# Editing a nanobody against a nitrite reductase small subunit

The starting design was a nanobody (VHH) that sat with all three of its CDR loops against a mostly beta-stranded surface. Its target was the small subunit of nitrite reductase [NAD(P)H] from Bacillota. The structures here, and the binding outcomes judged from their interfaces, were all computed rather than measured.

Target sequence: MLTKIQVARLDEIDRLGARTVTIGDREVAIFRLSDGTVRALENRCPHKAGRLSEGMVCGAAVHCPLHDWKIDLNSGQVREPDHGQVTVYETEIDEKDGAIYISL

Starting nanobody: QVQLVESGGGLVQAGGSLRLSCGASGTTLVINVMGWYRQASGKQRELVASIAFFGKTEYADSVKGRFTISRDNAKNTVYLQMNSLKPEDTAVYYCKASVVRLDGNEDYWGQGTQVTVSS

Folding the sequences together gives this model.
Amino acid sequence: MLTKIQVARLDEIDRLGARTVTIGDREVAIFRLSDGTVRALENRCPHKAGRLSEGMVCGAAVHCPLHDWKIDLNSGQVREPDHGQVTVYETEIDEKDGAIYISL
Amino acid sequence: QVQLVESGGGLVQAGGSLRLSCGASGTTLVINVMGWYRQASGKQRELVASIAFFGKTEYADSVKGRFTISRDNAKNTVYLQMNSLKPEDTAVYYCKASVVRLDGNEDYWGQGTQVTVSS
């Protein structure tokens, strides 16, 4: 059973922006998309460990800042022609107060 | 408002034991790391022991084998079992909690509890 943890509030993350949290030894990037929804991923690009939170969010993908690899924010899959996978964490938003929860 | 409440300090003879407790309240956010620091008179505050949310521990070399840190995540409480106490363990012991925040943790400190080890 995964543990659901409150990590932030929605209004603390700009649209098309990212923030990070560290829980134990895991650094998680939390992205807010243009439609206001959030995605949470391991904050490490498979190629040379670039911090995805520093990348550019475009649609439902983030561009790794080191070599512009595109990572799908829904699946964690690196898009062709590159390859790799980034861990995606389940998120929930409490619509009444905007609390963001991550399942780890 | 996050608050840390320490208990368990006091006066003890060398070779004795004490158990410190520190409970955290005032947050629904995860406390990533809880720990104990100490400051002897005229010295800088130093780490004694810490324990992360998933259980990874760290100890100062001077206390390894004598002190044991543990935590109860449900109660947001950290404990320090101090055995085989020596006069050089005399210090004010401070609880620290690093609460998970965006782009880093936010640190909170207790007010400290005096531990005095007499020979």

Residues are numbered sequentially along each chain, without an antibody numbering scheme. In CDR1, T28 hydrogen-bonded to target Q6, L29 lay against target Q6 and V7, and V30 rested on target I5. N32 touched target I23 and hydrogen-bonded to the backbone on either side, at T22 and G24. In CDR2, F53 covered target I5 and I23, while F54 met target I23 and R26.

In CDR3, V100 contacted target V21, and L102 nestled against target A8, E12 and R19. D103 formed a salt bridge with target R19 and hydrogen bonds with target T20, including a backbone-to-backbone link.

Each round applied edits to the best nanobody so far, called the reference.

1. With N32Q, V100L, R101W and D103G, the design ranked far worse than the start. The variant had no reliable pose, so only its former contacts offered clues. Glycine could not supply the salt bridge from D103 to target R19, and the longer glutamine may have missed the target backbone that N32 had reached.

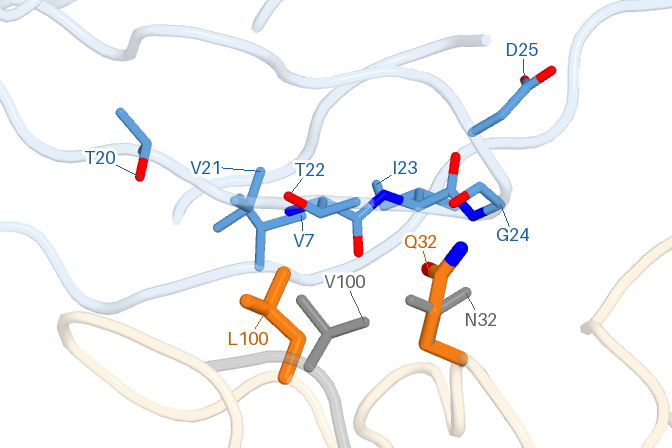
N32Q and V100L, overlaid on the reference pose near target V21, T22, I23 and G24, with old side chains gray, new ones orange and target residues blue. These views use one predicted model apiece and draw its polar contacts as dashes; only those that persist from model to model count as bonds in the text.

2. T28W, F54I, V100L and D103T together underperformed badly in silico. The nanobody could not be placed with confidence. A bulky ring replaced the small hydrogen-bonding partner of target Q6, and threonine removed the charge facing target R19. Either could have hurt, as could the two reshaped hydrophobic side chains.

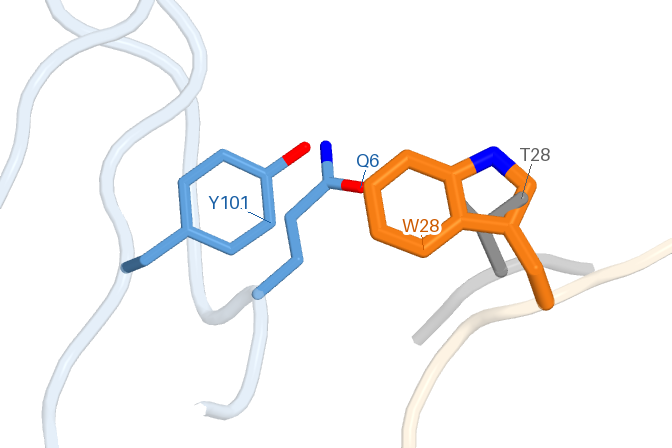
T28W, overlaid on the reference pose beside target Q6 and Y101.

3. The variant carrying V30L, L102F, D103N and G104M was predicted to bind much more weakly. Its position on the target was uncertain. Asparagine resembles aspartate in shape but cannot form a salt bridge with target R19. The other edits all added bulk, possibly too much where V30 had met target I5 or L102 had met target A8, E12 and R19.

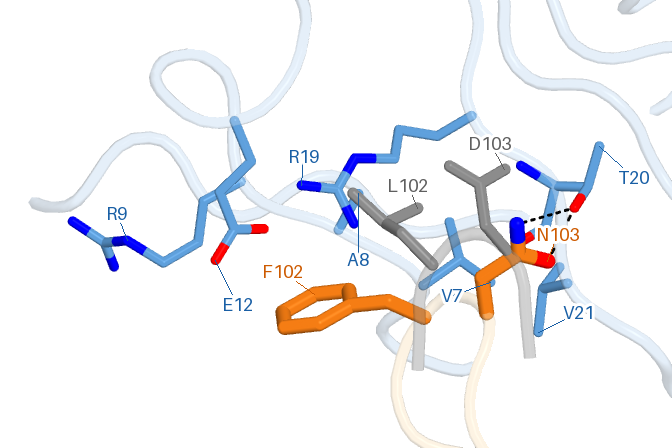
L102F and D103N with target A8, E12, R19 and T20.

4. L29R and F53L ranked better, and this design became the reference. Where L29 had offered only nonpolar contact, R29 hydrogen-bonded to the backbone of target V7 and formed a salt bridge with target E12. These gains probably outweighed several losses. L53 only grazed target I5 and I23, the hydrogen bonds from T28 to target Q6 and from N32 to target T22 disappeared, and F54 lost contact with target R26.

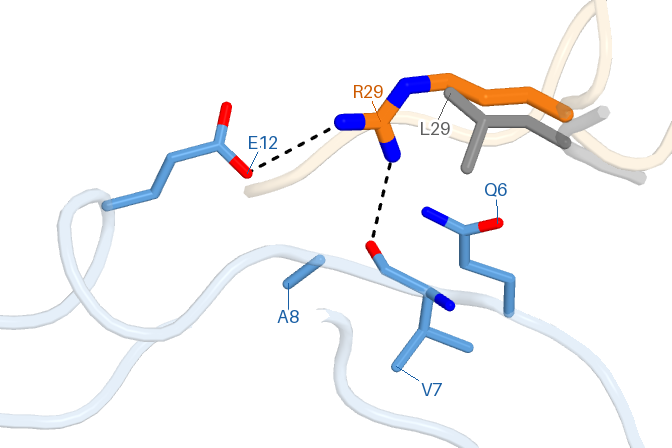
L29R beside target Q6, V7, A8 and E12.

5. R101I, L102Q and D103L were predicted to destabilize the complex severely. No dependable pose emerged. R101 had made little contact, but the other two edits reversed the loop's pattern of polarity. A polar amide replaced the leucine lying against target A8, and a hydrophobic group replaced the acid facing target R19 and T20, a likely mismatch at both sites.

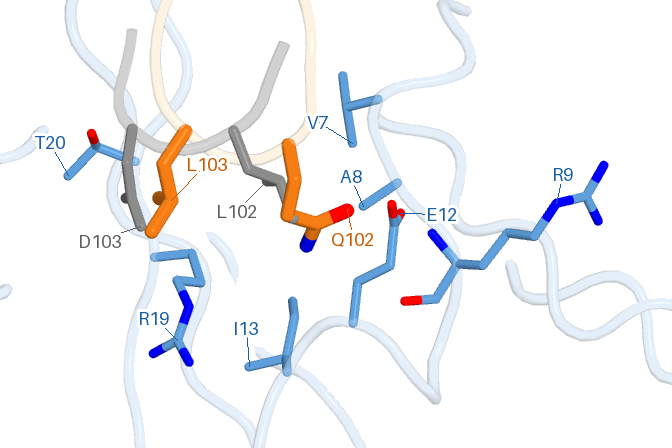
L102Q and D103L, overlaid on the reference pose near target A8, E12, R19 and T20.

6. Combining N32D, L102I and D103R gave a design that ranked far worse. Its contacts could not be read reliably. The most obvious suspect was the charge reversal at binder position 103, which would set an arginine against target R19 where a salt bridge had been.

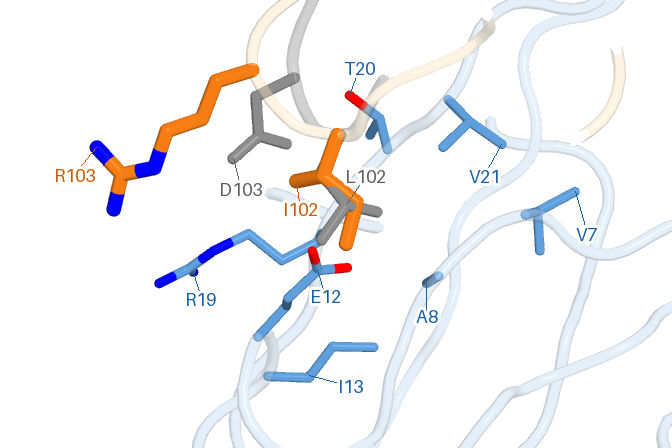
L102I and D103R with target E12, R19, T20 and V21.

7. N32D, L53F, L102V and D103E outperformed the reference in silico, and all four were carried forward. D32 kept the contacts of N32, and the restored F53 again covered target I5 and I23. V102 stayed against target E12 and R19. E103 preserved the hydrogen bonds to target T20 and still leaned on target R19, but without the salt bridge, which was evidently dispensable here. Elsewhere, T28 regained its bond to target Q6, V30 gained a backbone-to-backbone bond with that same residue, and F54 returned to target R26. The benefit may have come from this broader fit.

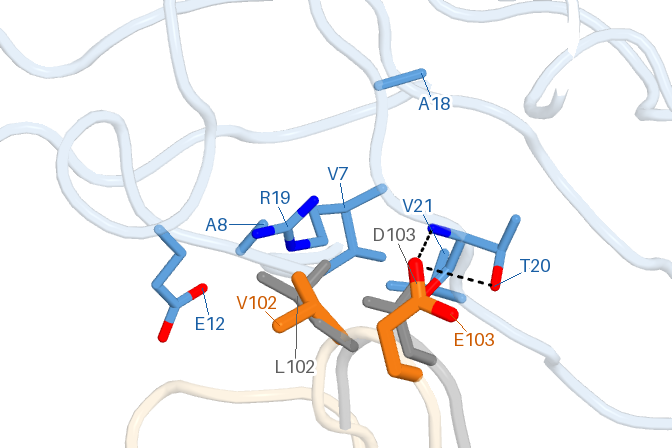
L102V and D103E among target A8, E12, R19 and T20.

8. After T28Q and F54D, the nanobody was predicted to bind more weakly. Q28 merely brushed target Q6 and D97, without the threonine's hydrogen bond. F54 had lain against target I23, R26 and L104, whereas D54 found no lasting partner. Despite the positive charge on target R26, this patch appeared to prefer a hydrophobic side chain to an acid.

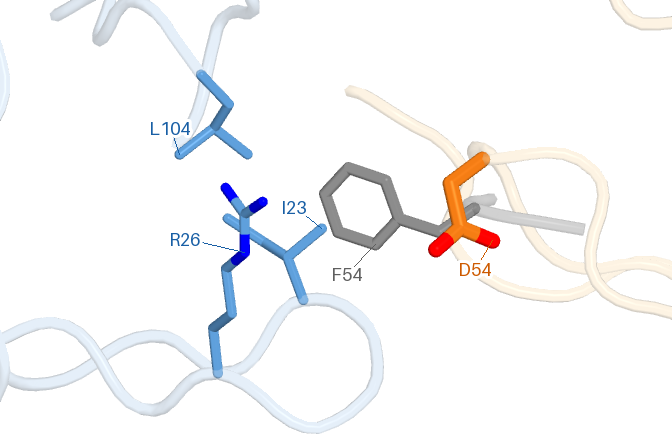
F54D with target I23, R26 and L104.

9. R29T, V30Y and F54I underperformed by a wide margin in silico. The prediction left the binding mode unresolved. Threonine could not reproduce the salt bridge from R29 to target E12, and tyrosine may have been too large for the spot where V30 lay on target I5 and paired with the backbone of target Q6.

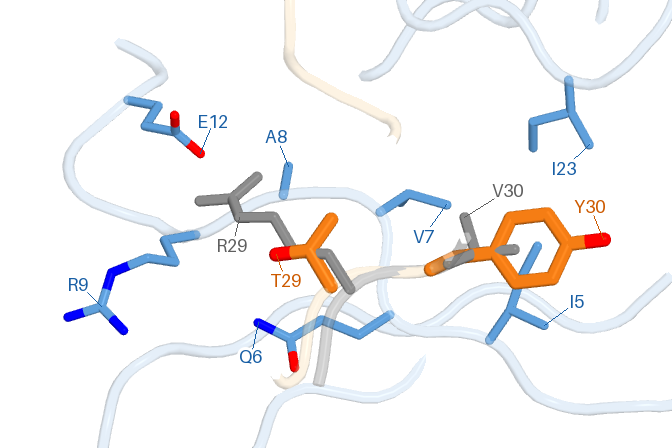
V30Y and R29T near target I5, Q6, V7 and E12.

10. The pair R29Y and D32E ranked worse. Y29 spread across target Q6, V7, A8 and R9 and hydrogen-bonded to target E12, while binder R101 took over the salt bridge to that residue. E32 kept the contacts of D32, and V100 gained target V7. In CDR2, however, F53 traded target I23 for T3, and F54 lost target R26. That shift may have been the cost, but the mixed gains and losses did not single out either edit.

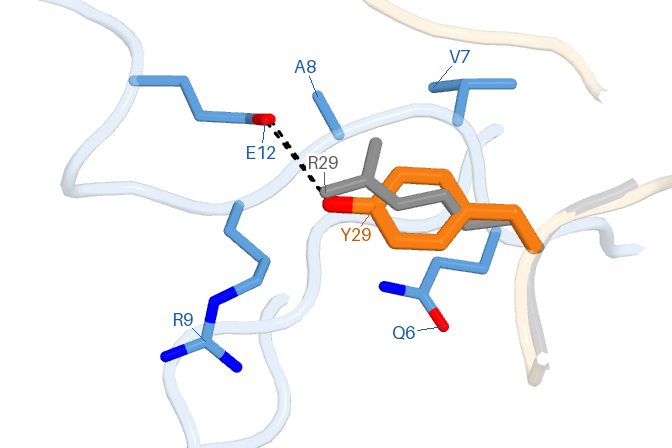
R29Y alongside target Q6, V7, A8, R9 and E12.

11. V30A with R101P was predicted to destabilize the complex greatly. There was no trustworthy pose to inspect. Alanine would offer target I5 less hydrophobic surface than valine had. R101 had only skimmed the target, but proline restricts the backbone and might have distorted the loop that presented V102 and E103.

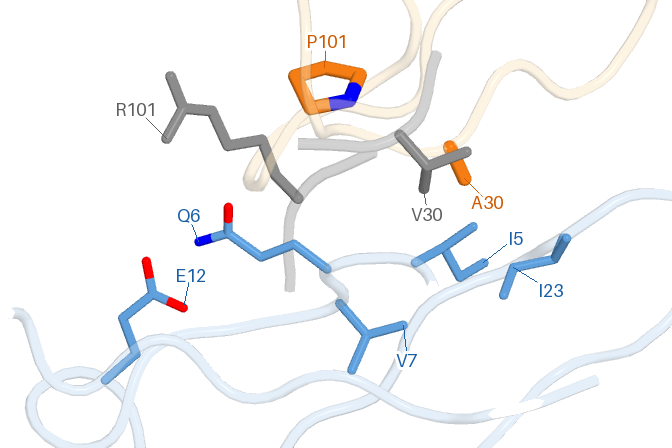
V30A and R101P with target I5, Q6, V7 and E12.

12. The edits T28S, R29S and F53R produced a far worse ranking. The nanobody found no convincing placement. S29 lacked the reach and charge that R29 had used at target E12, and R53 would bring a charge onto the hydrophobic target pair I5 and I23. Both were plausible causes, although the milder T28S could not be excluded.

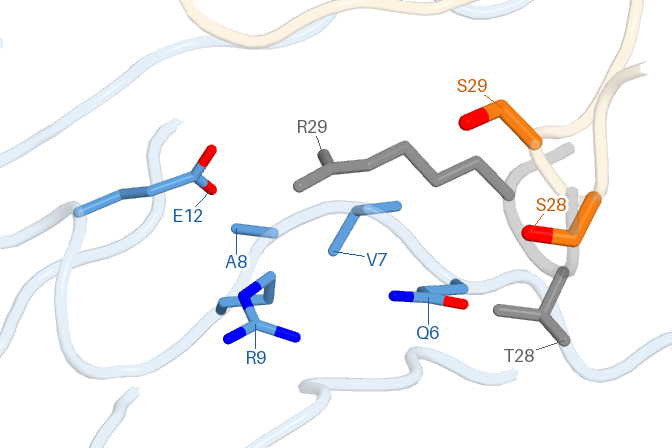
R29S and T28S beside target Q6, V7, R9 and E12.

13. With R29G and E103G, predicted binding was much weaker. The modelled arrangement was unreliable. The edits stripped away side chains on two loops, one engaging target V7 and E12 and the other target R19 and T20. Glycine can still make backbone hydrogen bonds, but its flexibility may have made the pairing with target T20 harder to hold.

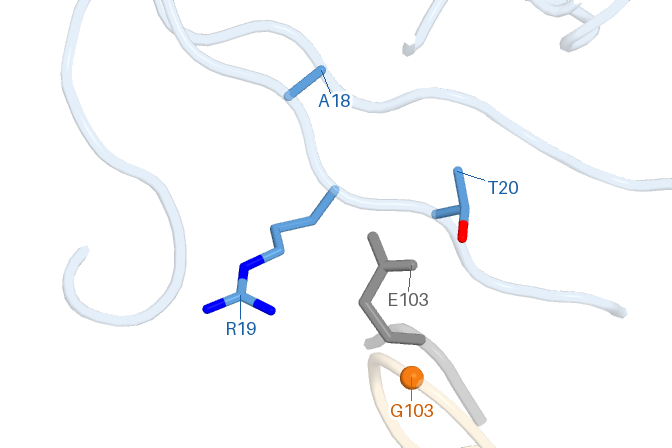
E103G next to target A18, R19 and T20.

14. R29Y, F53V and F54L gave a design predicted to bind more tightly, which became the reference. Y29 lay along target Q6, V7, A8 and R9, and its arrival removed a positive charge from beside target R9. As in round 10, binder R101 formed a salt bridge with target E12 and V100 gained target V7. This time the smaller CDR2 side chains left target I23, with V53 settling on target L2 and L54 on target L2 and L104. The contrast suggested that the tyrosine's value depended on its companions: the smaller CDR2 pair, the retained D32, or both.

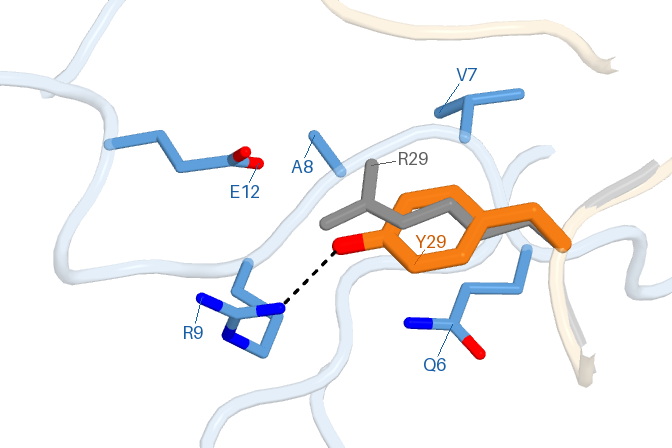
R29Y with the target stretch from Q6 to R9, and target E12.

15. Y29F, D32Y, L54F and N105D underperformed heavily in silico. No clear docking geometry survived. D32Y was the most drastic change, putting a large ring where a short side chain had sat by target I23 and G24, so crowding there was a reasonable guess. N105 had hardly touched the target, and the separate effects of the edits remained unknown.

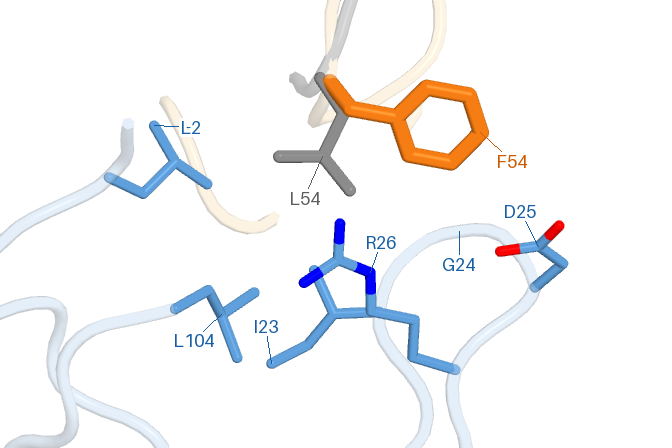
L54F, overlaid on the reference pose near target L2, I23, R26 and L104.

16. V30G and V53I ranked far worse than the reference. The resulting pose was too uncertain to interpret. Isoleucine added only a little bulk near target L2, whereas glycine removed the side chain resting on target I5 and probably loosened the backbone paired with target Q6. That made V30G the likelier cause.

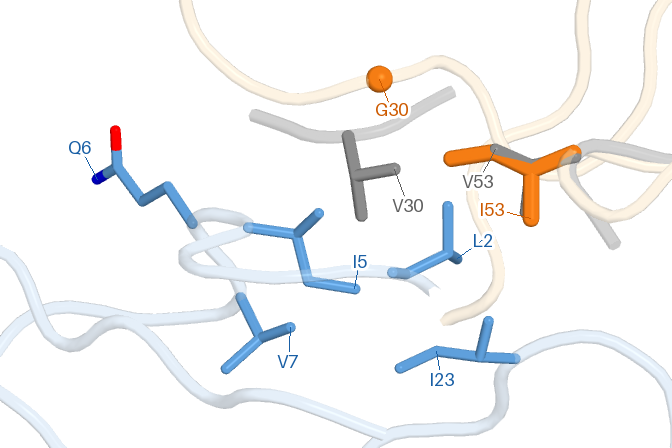
V30G and V53I with target L2, I5, Q6 and I23.

17. Together, Y29G, V53P, L54I and E103R were predicted to destabilize the complex sharply. All three loops changed, and no credible pose remained. The tyrosine's broad contact with target Q6 through R9 was no longer possible, proline may have reshaped CDR2, and R103 would risk repulsion from target R19.

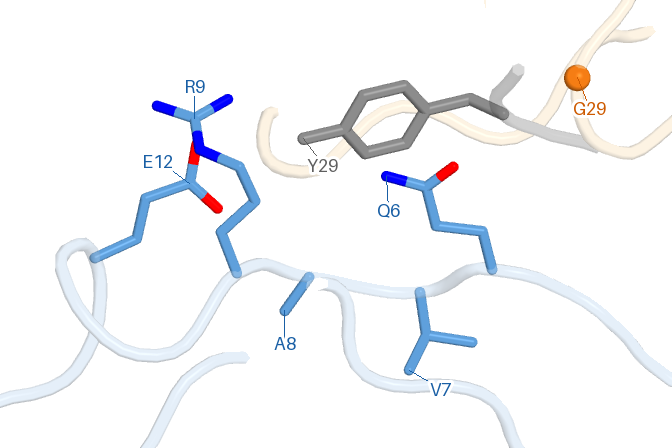
Y29G beside target Q6, V7, A8 and R9.

18. Y29R, A52N and L54F ranked about level with the reference, which was kept. R29 gave up much of the tyrosine's surface contact but recovered the hydrogen bond to the backbone of target V7 and the salt bridge with target E12. F54 touched target L2, I23, G24 and R26, N52 only grazed target G24, and V102 lost target V21. The gains and losses apparently cancelled.

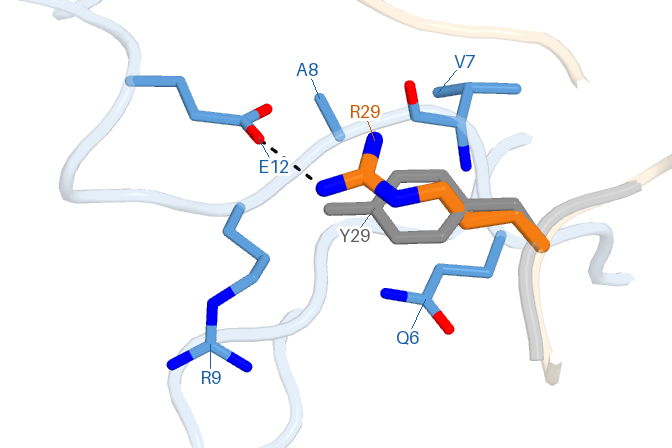
Y29R near target Q6, V7, R9 and E12.

The best design overall came from round 14. It ranked far better than the start and had a confidently predicted interface. Its net edits, accumulated through rounds 4, 7 and 14, were L29Y, N32D, F53V, F54L, L102V and D103E.

Final nanobody: QVQLVESGGGLVQAGGSLRLSCGASGTTYVIDVMGWYRQASGKQRELVASIAVLGKTEYADSVKGRFTISRDNAKNTVYLQMNSLKPEDTAVYYCKASVVRVEGNEDYWGQGTQVTVSS

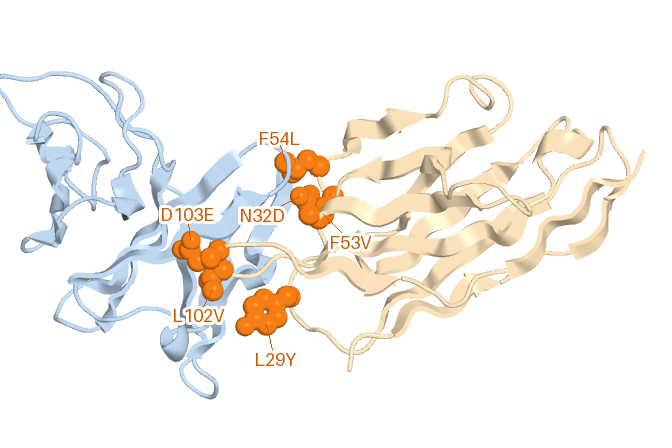
The whole final complex, with the target pale blue, the nanobody pale orange and the side chains that differ from the start as orange spheres.

Because every round combined edits, the preferences at individual positions are inferences. In CDR1, the predictions favored a close fit along target I5 through R9, with T28 hydrogen-bonding to target Q6 and V30 resting on target I5. Every design that replaced V30, with something larger or smaller, ranked far worse. Binder position 29 suited either an arginine reaching target E12 or, with suitable companions, a tyrosine lying along the strand while R101 supplied the salt bridge. At binder position 32, short polar asparagine or aspartate suited the target backbone at G24.

In CDR2, the predictions favored hydrophobic side chains at 53 and 54, either aromatic rings around target I23 or valine and leucine toward target L2. In CDR3, they favored valine at 100, valine or leucine at 102, and an acid at 103 that lay against target R19 and hydrogen-bonded to target T20. The choices to avoid, judging from these predictions, were charged residues at binder positions 53 and 54, a neutral or positive residue at 103, and glycine or proline in place of the residues that faced the target.